Engineer: A phenylalanine on one of the target's strands sits among leucines and a second phenylalanine, forming a greasy patch flanked by glutamates. The target is a Lactococcus protein with a peptidase S24/S26A/S26B/S26C domain, and the binder is a nanobody, numbered sequentially along its chain.

Target: MMENEKEKTELRHIKISAIINASDEHEPDIKNEQVVGLEPLRGQELENGEYYFIKYQGKKMIRKIYFAENGLMLIRVNPKYPSEYYEFTEDKGKQLVVLAKINIHYKFNK

Starting nanobody: QVQLVESGGGSVQAGGSLRLSCAASGNIRRLSLVGWFRQAPGKEREGVAALRIRSRDPYYADSVKGRFTVSLDNAKNTVYLQMNSLKPEDTALYYCAAPRVPTSEDYLDEDGYTYWGQGTQVTVSA

The predicted pose of the binder on its target:
């Protein structure tokens, strides 16, 4: 079998590379209606203070993430919205998956 | 930051059993998930089984469901893969892997894993 089988398969799939942030939850860091990039996480470790596109409680959302000792702080930087703490408990209804890193400096070209 | 070491590989006749171990440096309970992957010669690496560490919820590839069991021993800081009813097509280099946080909705997708062991060989003779 050729080593490139996975790369060929991935090249045949089109992925969404940007989304519109339709929320004031992250103002002033991310404006309502701002286009932000989605960067795949290809085995990369999460970085404190970065924004991520996550699936949590069955919903997709943007959160600024910090590691805490036994979980994650899920931050919405607009002070109107409370921060959340996700404890690394394995409650099936509360599972959290980080889908992509958010690039807030994404330039939607042309 | 997390080191994973597999052991327990070997040669066995078809129909036999082996138990693989994945020992973690540090406290394994700080990991969200441990996955087992395998790579046969000339093939892509594929997910075999995964275990959510705190809930102990297991996940299996269809090809191993009913034959393989993944489990955790907190006291030994180790995840096991019990492999029963082994077939020649199970021959592969087996890896354990972990993220800190799941980064794929498919727990058997290798792109969701950050830390990898060196692998342990399993050979199943016809």
């Amino acid at each position: 079998m050729m080593e490139n089988e996975k790369e060929k398969t991935e090249l045949r799939h089109i992925k969404i590379s940007a989304i519109i942030n339709a929320s004031d939850e992250h103002e002033p860091d991310i404006k309502n209606e701002q286009v932000v990039g989605l960067e795949p996480l290809r085995g990369q470790e999460l970085e404190n203070g970065e924004y991520y596109f996550i699936k949590y409680q069955g919903k997709k959302m943007i959160r600024k993430i910090y590691f805490a000792e036994n979980g994650l702080m899920l931050i919405r930087v607009n002070p109107k919205y409370p921060s959340e703490y996700y404890e690394f408990t394995e409650d099936k209804g509360k599972q959290l998956v980080v889908l992509a890193k958010i690039n807030i400096h994404y330039k939607f070209n042309k | 930051q997390v080191q994973l070491v597999e052991s327990g590989g070997g040669s066995v006749q078809a129909g036999g059993s082996l138990r693989l171990s994945c020992a973690a440096s540090g406290n394994i309970r700080r990991l969200s998930l441990v996955g087992w992957f395998r790579q046969a010669p000339g093939k892509e690496r594929e997910g075999v089984a995964a275990l959510r560490i705190r809930s102990r919820d297991p996940y299996y590839a269809d090809s191993v469901k009913g034959r393989f069991t993944v489990s955790l021993d907190n006291a030994k800081n180790t995840v096991y893969l019990q492999m029963n009813s082994l077939k020649p097509e199970d021959t592969a280099l087996y890896y354990c892997a972990a993220p800190r946080v799941p980064t794929s909705e498919d727990y058997l997708d290798e792109d969701g894993y950050t830390y990898w062991g060196q692998g342990t060989q399993v050979t199943v003779s016809a």

How do they meet?

Analyst: All structures here are modelled, so every binding effect is a prediction rather than a measurement. The binder's CDR3 covers that patch, the target's F67, L46, L72 and F88, and pairs its backbone with the target's V98. CDR2 faces the target loop bearing E90.

Engineer: What's the binding verdict on S104->P, in CDR3?

Analyst: Unfavorable: weaker predicted binding. The serine only grazes the target's V97 and V98, yet with proline the binder has no reliable placement. Proline removes a backbone NH and restricts the chain, which may distort the loop.

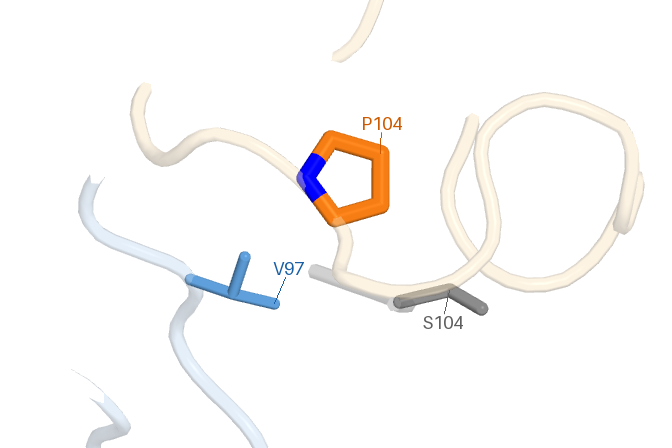
S104->P overlaid on the earlier pose near V97, with the old side chain gray, the new one orange and target residues blue. Only one of the repeated predictions is pictured each time, with dashes for its possible hydrogen bonds; the discussion ignores those that don't recur across predictions.

Engineer: Explain what V101->I, also in CDR3, does to binding.

Analyst: It leaves predicted binding about unchanged. Isoleucine rests against the same target residues as valine: L46, F67, L72 and F88. The patch seems to accept the extra carbon, but the binder shifts and its R54 loses contacts with the target's F88 and E90. Valine stays.

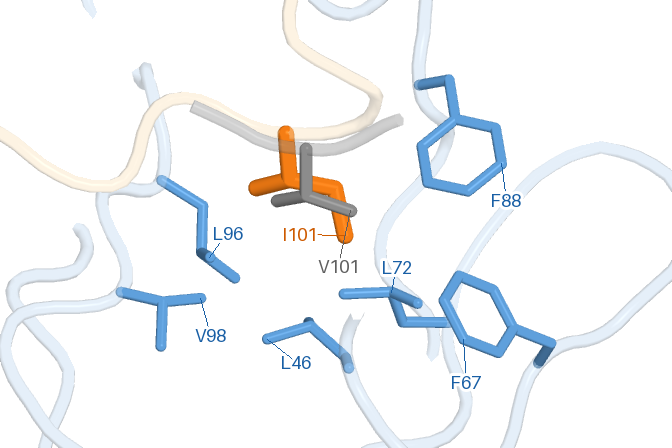
V101->I among the target's L46, F67, L72 and F88.

Engineer: Classify S55->G, in CDR2: enhancing, neutral, or detrimental for affinity?

Analyst: Neutral, as modelled. Serine lies against the target's E90, while glycine makes no lasting contact. That side chain apparently contributes little in this pose, and the change is not kept.

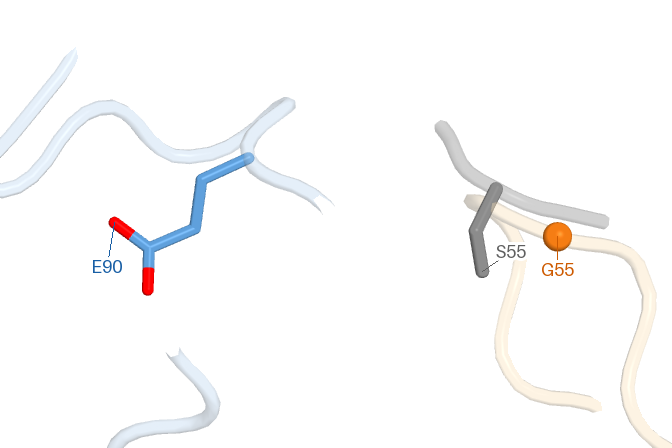
S55->G beside the target's E90.

Engineer: Should I prioritize S32->G, in CDR1, when choosing which binders to make?

Analyst: No particular reason; expected binding is about the same. Serine brushes the target's E90, and glycine brushes F88 instead. The pose moves, and the binder's R54 loses contacts with both. One marginal contact replaces another, and the starting design remains the current lead.

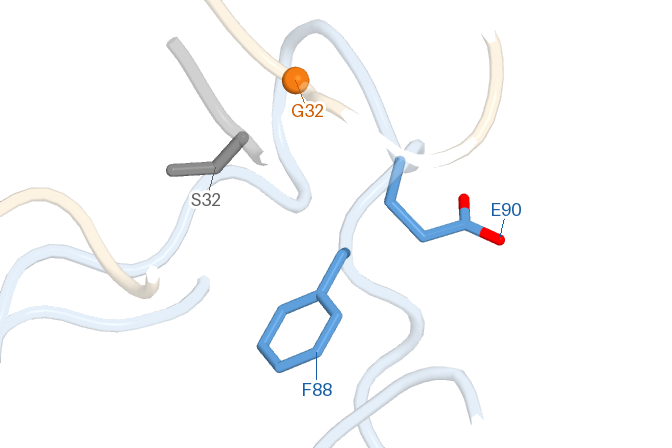
S32->G near the target's F88 and E90.

Engineer: Sort D57->Q, in CDR2, into a bin: stronger binder, weaker binder, or no change.

Analyst: No real change is predicted. Aspartate sits at the fringe of the target's E90, K92 and Q95, and glutamine holds on to none of them. The binder's R54 also comes off the target's F88, and its T114 loses a hydrogen bond to the target's G43 backbone. The charge at 57 looks dispensable, but removing it earns nothing.

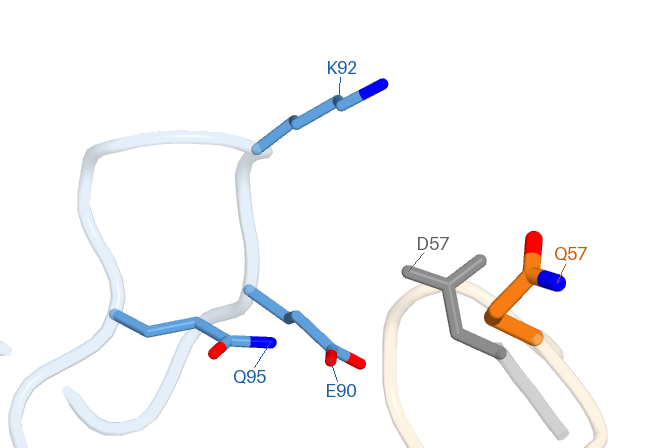
D57->Q near the target's E90, K92 and Q95.

Engineer: What's the verdict on P102->G, in CDR3?

Analyst: Unfavorable, with weaker computed binding. Proline makes the backbone hydrogen bond to the target's V98, and the glycine mutant finds no dependable pose. Glycine could make that bond in principle, so its flexibility or its lack of a side chain is the likelier problem.

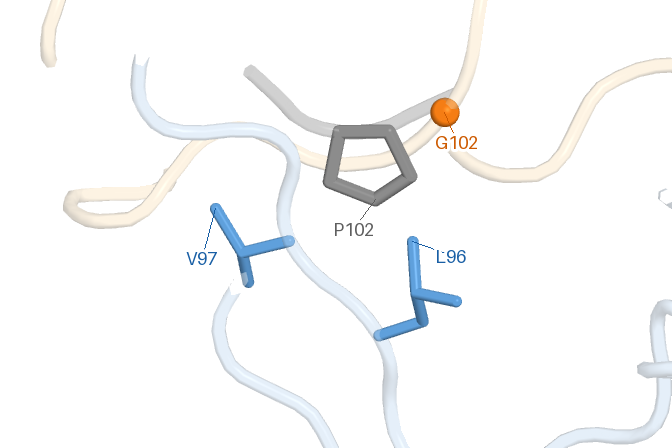
P102->G overlaid on the earlier pose, by the target's L96 and V97.

Engineer: What does T103->G, next along the loop, do?

Analyst: It impairs predicted binding. Threonine leans on the target's L41, and with glycine the complex is no longer well defined. Losing that packing and loosening the backbone could both contribute.

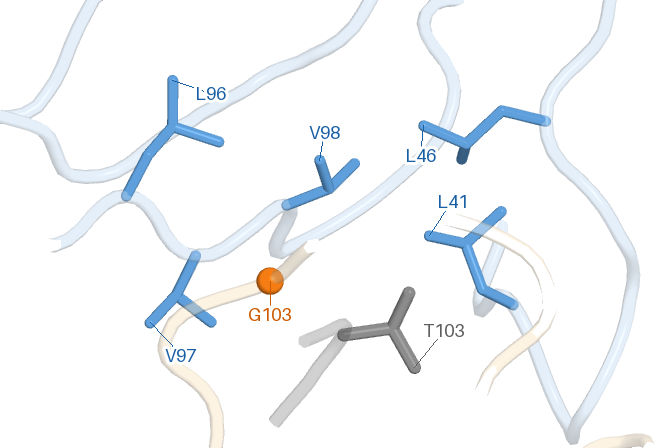
T103->G overlaid on the earlier pose, near the target's L41, L46 and V98.

Engineer: How would you classify Y113->Q, later in CDR3?

Analyst: Detrimental, by prediction. Tyrosine only skims the target's G43, yet the glutamine mutant has no convincing placement. The contacts don't explain this; perhaps the ring supports CDR3's own fold.

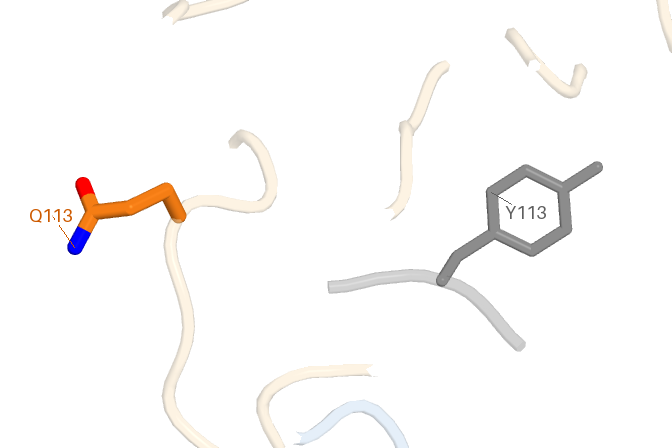
Y113->Q overlaid on the earlier pose, with no target residue close enough to show.

Engineer: Should I prioritize V101->Y?

Analyst: No, deprioritize it; expected binding falls. Valine nestles among the target's L46, F67, L72 and F88, whereas tyrosine leaves the docking uncertain. A large ring with a polar tip probably exceeds what this patch can accommodate.

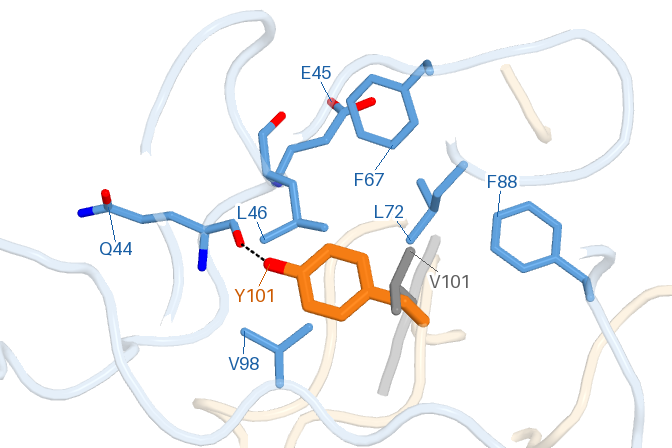
V101->Y by the target's E45, L46, F67, L72 and F88.

Engineer: Which bin does V101->A go in?

Analyst: Weaker binder, as modelled, and without a trustworthy pose. Alanine's lone methyl probably cannot span the hydrophobic residues that valine reaches. Together with isoleucine and tyrosine, this suggests a preference for a medium, branched side chain.

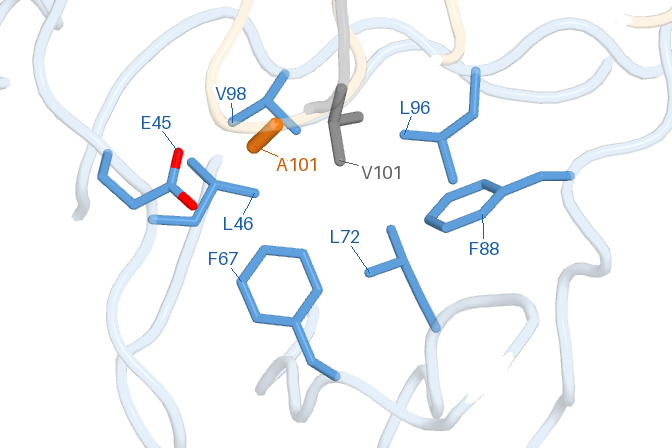
V101->A overlaid on the earlier pose, among the target's L46, F67, L72 and F88.

Engineer: What's the binding verdict on T103->F?

Analyst: Unfavorable: binding is predicted to weaken. Threonine's packing on the target's L41 gives way to an unresolved pose. Since glycine also fares poorly, this spot may need some bulk while lacking room for a ring.

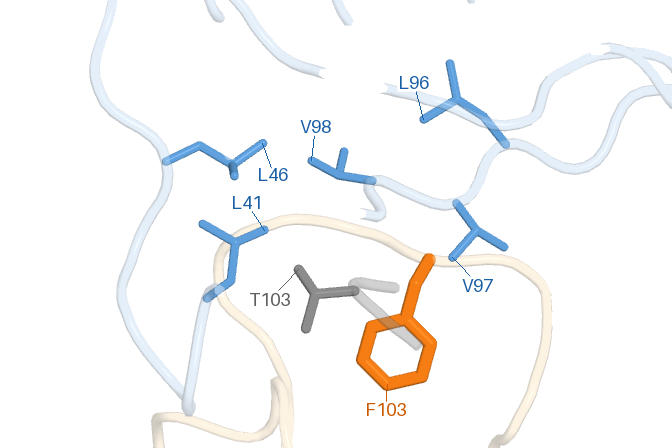
T103->F overlaid on the earlier pose, near the target's L41, L46 and V98.

Engineer: Explain the effect of R100->L, in CDR3.

Analyst: It impairs modelled binding. Arginine lies against the target's E45 and F67, and the leucine mutant has no secure placement. Arginine plausibly suits this border because its carbon chain can meet the ring while its charge complements the glutamate. Leucine offers only the greasy part.

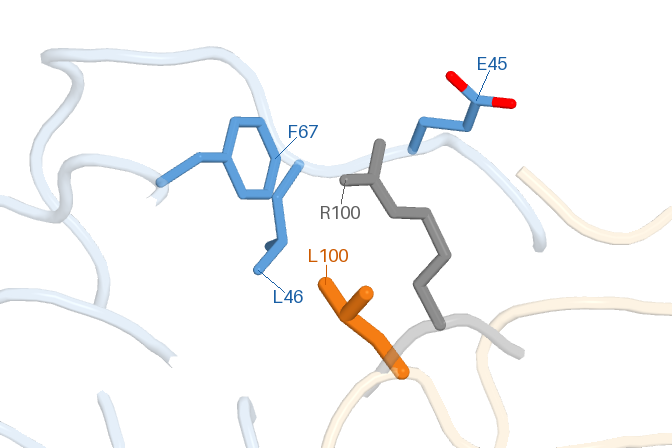
R100->L beside the target's E45, L46 and F67.

Engineer: Is S32->A enhancing, neutral, or detrimental?

Analyst: Enhancing, and by a large predicted margin. Serine brushes the target's E90, while alanine has no steady target contact, and the pose shifts. Direct contacts don't account for the gain. Glycine also removes the hydroxyl but brings no benefit, so alanine's methyl may help settle the binder's own loops. This mutant becomes the current lead.

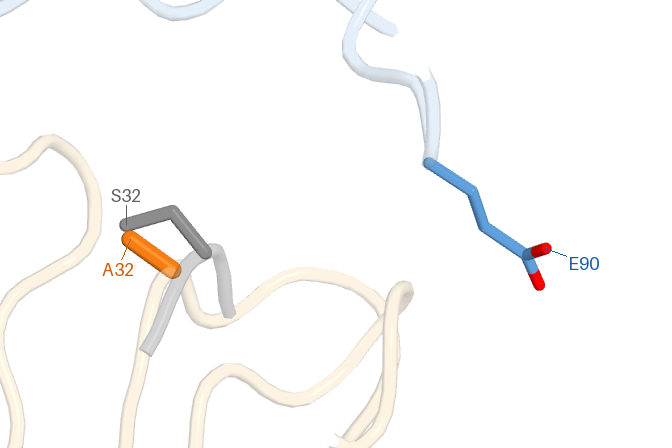
S32->A near the target's E90.

Engineer: On that background, should I prioritize P102->L?

Analyst: Yes, prioritize it; expected binding rises. In the current lead, proline touches the target's V97 and bonds to the V98 backbone. Leucine keeps both contacts and also reaches the target's Q95, so its longer side chain probably covers more of that surface.

Elsewhere, the binder's R52 gains packing and a salt bridge with the target's E90, and the backbone of its I53 bonds to E90 too. The binder's R30 loses a bond to the target's E69 backbone, and its R54 comes off F88. The current lead now carries S32->A + P102->L.

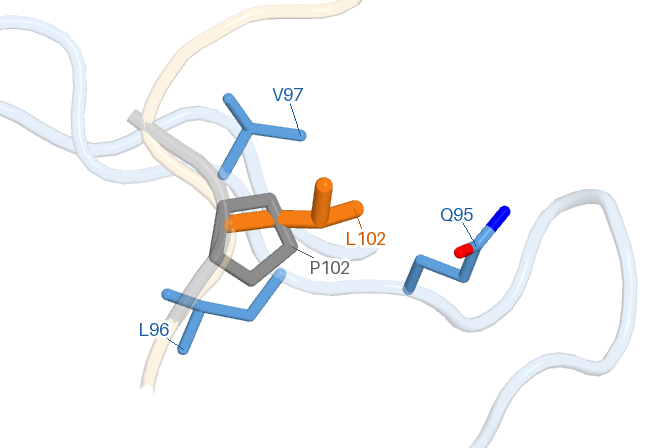
P102->L along the target's Q95, L96 and V97.

Engineer: Sort L102->S into a bin.

Analyst: Weaker binder, by prediction. Serine keeps the target's V97 and the backbone bond to V98, but no longer reaches Q95. The binder's R52 and I53 let go of the target's E90, although R52 picks up Q95 and the binder's R54 picks up F88 and T89. The backbone bond alone seems insufficient, and nonpolar bulk probably matters here. Leucine stays.

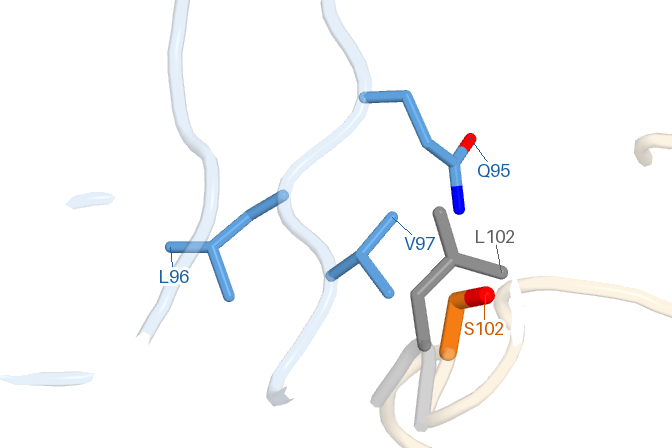
L102->S by the target's Q95, L96 and V97, with the earlier binder overlaid on the new pose.

Engineer: What's the verdict on R100->V?

Analyst: Unfavorable: weaker computed binding. In the current lead, arginine forms a salt bridge with the target's E45 and rests on F67. Valine gives up both and touches F88 instead. The binder's R52 and I53 also lose the target's E90, and new packing by its R54 and T114 does not make up the difference. As with leucine, a shorter, uncharged side chain seems a poor match beside the glutamate.

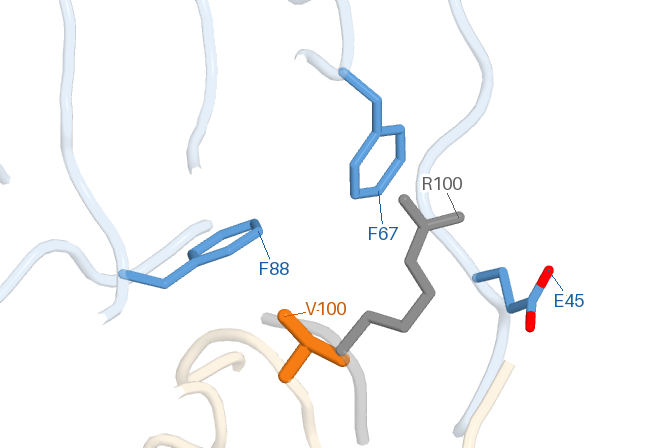
R100->V near the target's E45, F67 and F88.

Engineer: Explain what Y115->L, at the end of CDR3, does to binding.

Analyst: It impairs predicted binding. Tyrosine hydrogen-bonds to the target's E45, which leucine only grazes. The binder's T114 gains packing on the target's G43 and Q44, but that apparently cannot replace a hydrogen-bond donor facing the carboxylate. Tyrosine stays.

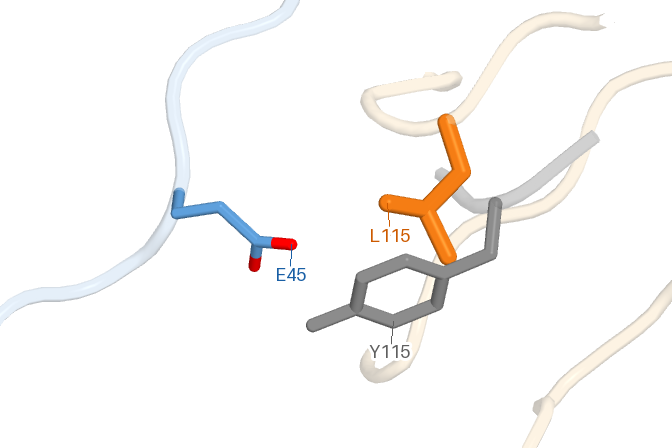
Y115->L beside the target's E45.

Engineer: Which design comes out best overall?

Analyst: The one with S32->A + P102->L. It is predicted to bind far better than the start, though confidence in its interface is only moderate.

Final nanobody: QVQLVESGGGSVQAGGSLRLSCAASGNIRRLALVGWFRQAPGKEREGVAALRIRSRDPYYADSVKGRFTVSLDNAKNTVYLQMNSLKPEDTALYYCAAPRVLTSEDYLDEDGYTYWGQGTQVTVSA

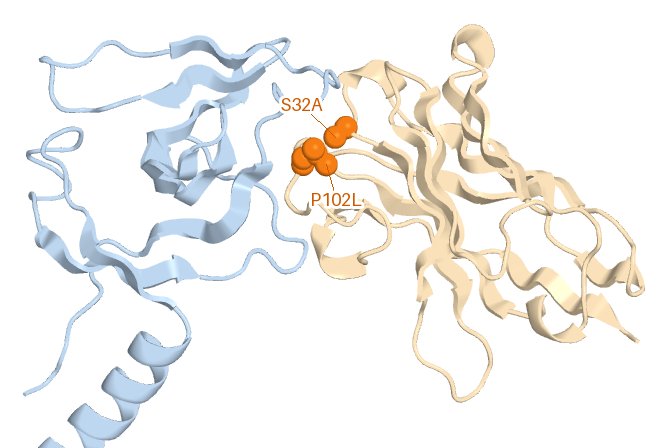
The whole final complex, with the target pale blue, the binder pale orange and the side chains changed by S32->A + P102->L as orange spheres.

Engineer: So what does this target want from a binder?

Analyst: The predictions favor a CDR3 that fits the hydrophobic patch closely. Binder position 101 wants valine or isoleucine against the target's L46, F67, L72 and F88. Position 102 does best with leucine, covering the target's Q95 and V97 while its backbone pairs with V98. Position 103 favors threonine against the target's L41.

Around that center, the models favor polar partners for the glutamates. The binder's R100 and Y115 engage the target's E45, while CDR2 surrounds E90, with R52 supplying a salt bridge. The binder's E105 also pairs with the target's K55, though no mutant tests that. Outside the direct contacts, alanine is favored at 32 and tyrosine is worth keeping at 113.

The predictions argue against glycine at 102 or 103, serine at 102, alanine at 101, aromatic rings at 101 or 103, proline at 104, and aliphatic replacements for the side chains facing the target's E45.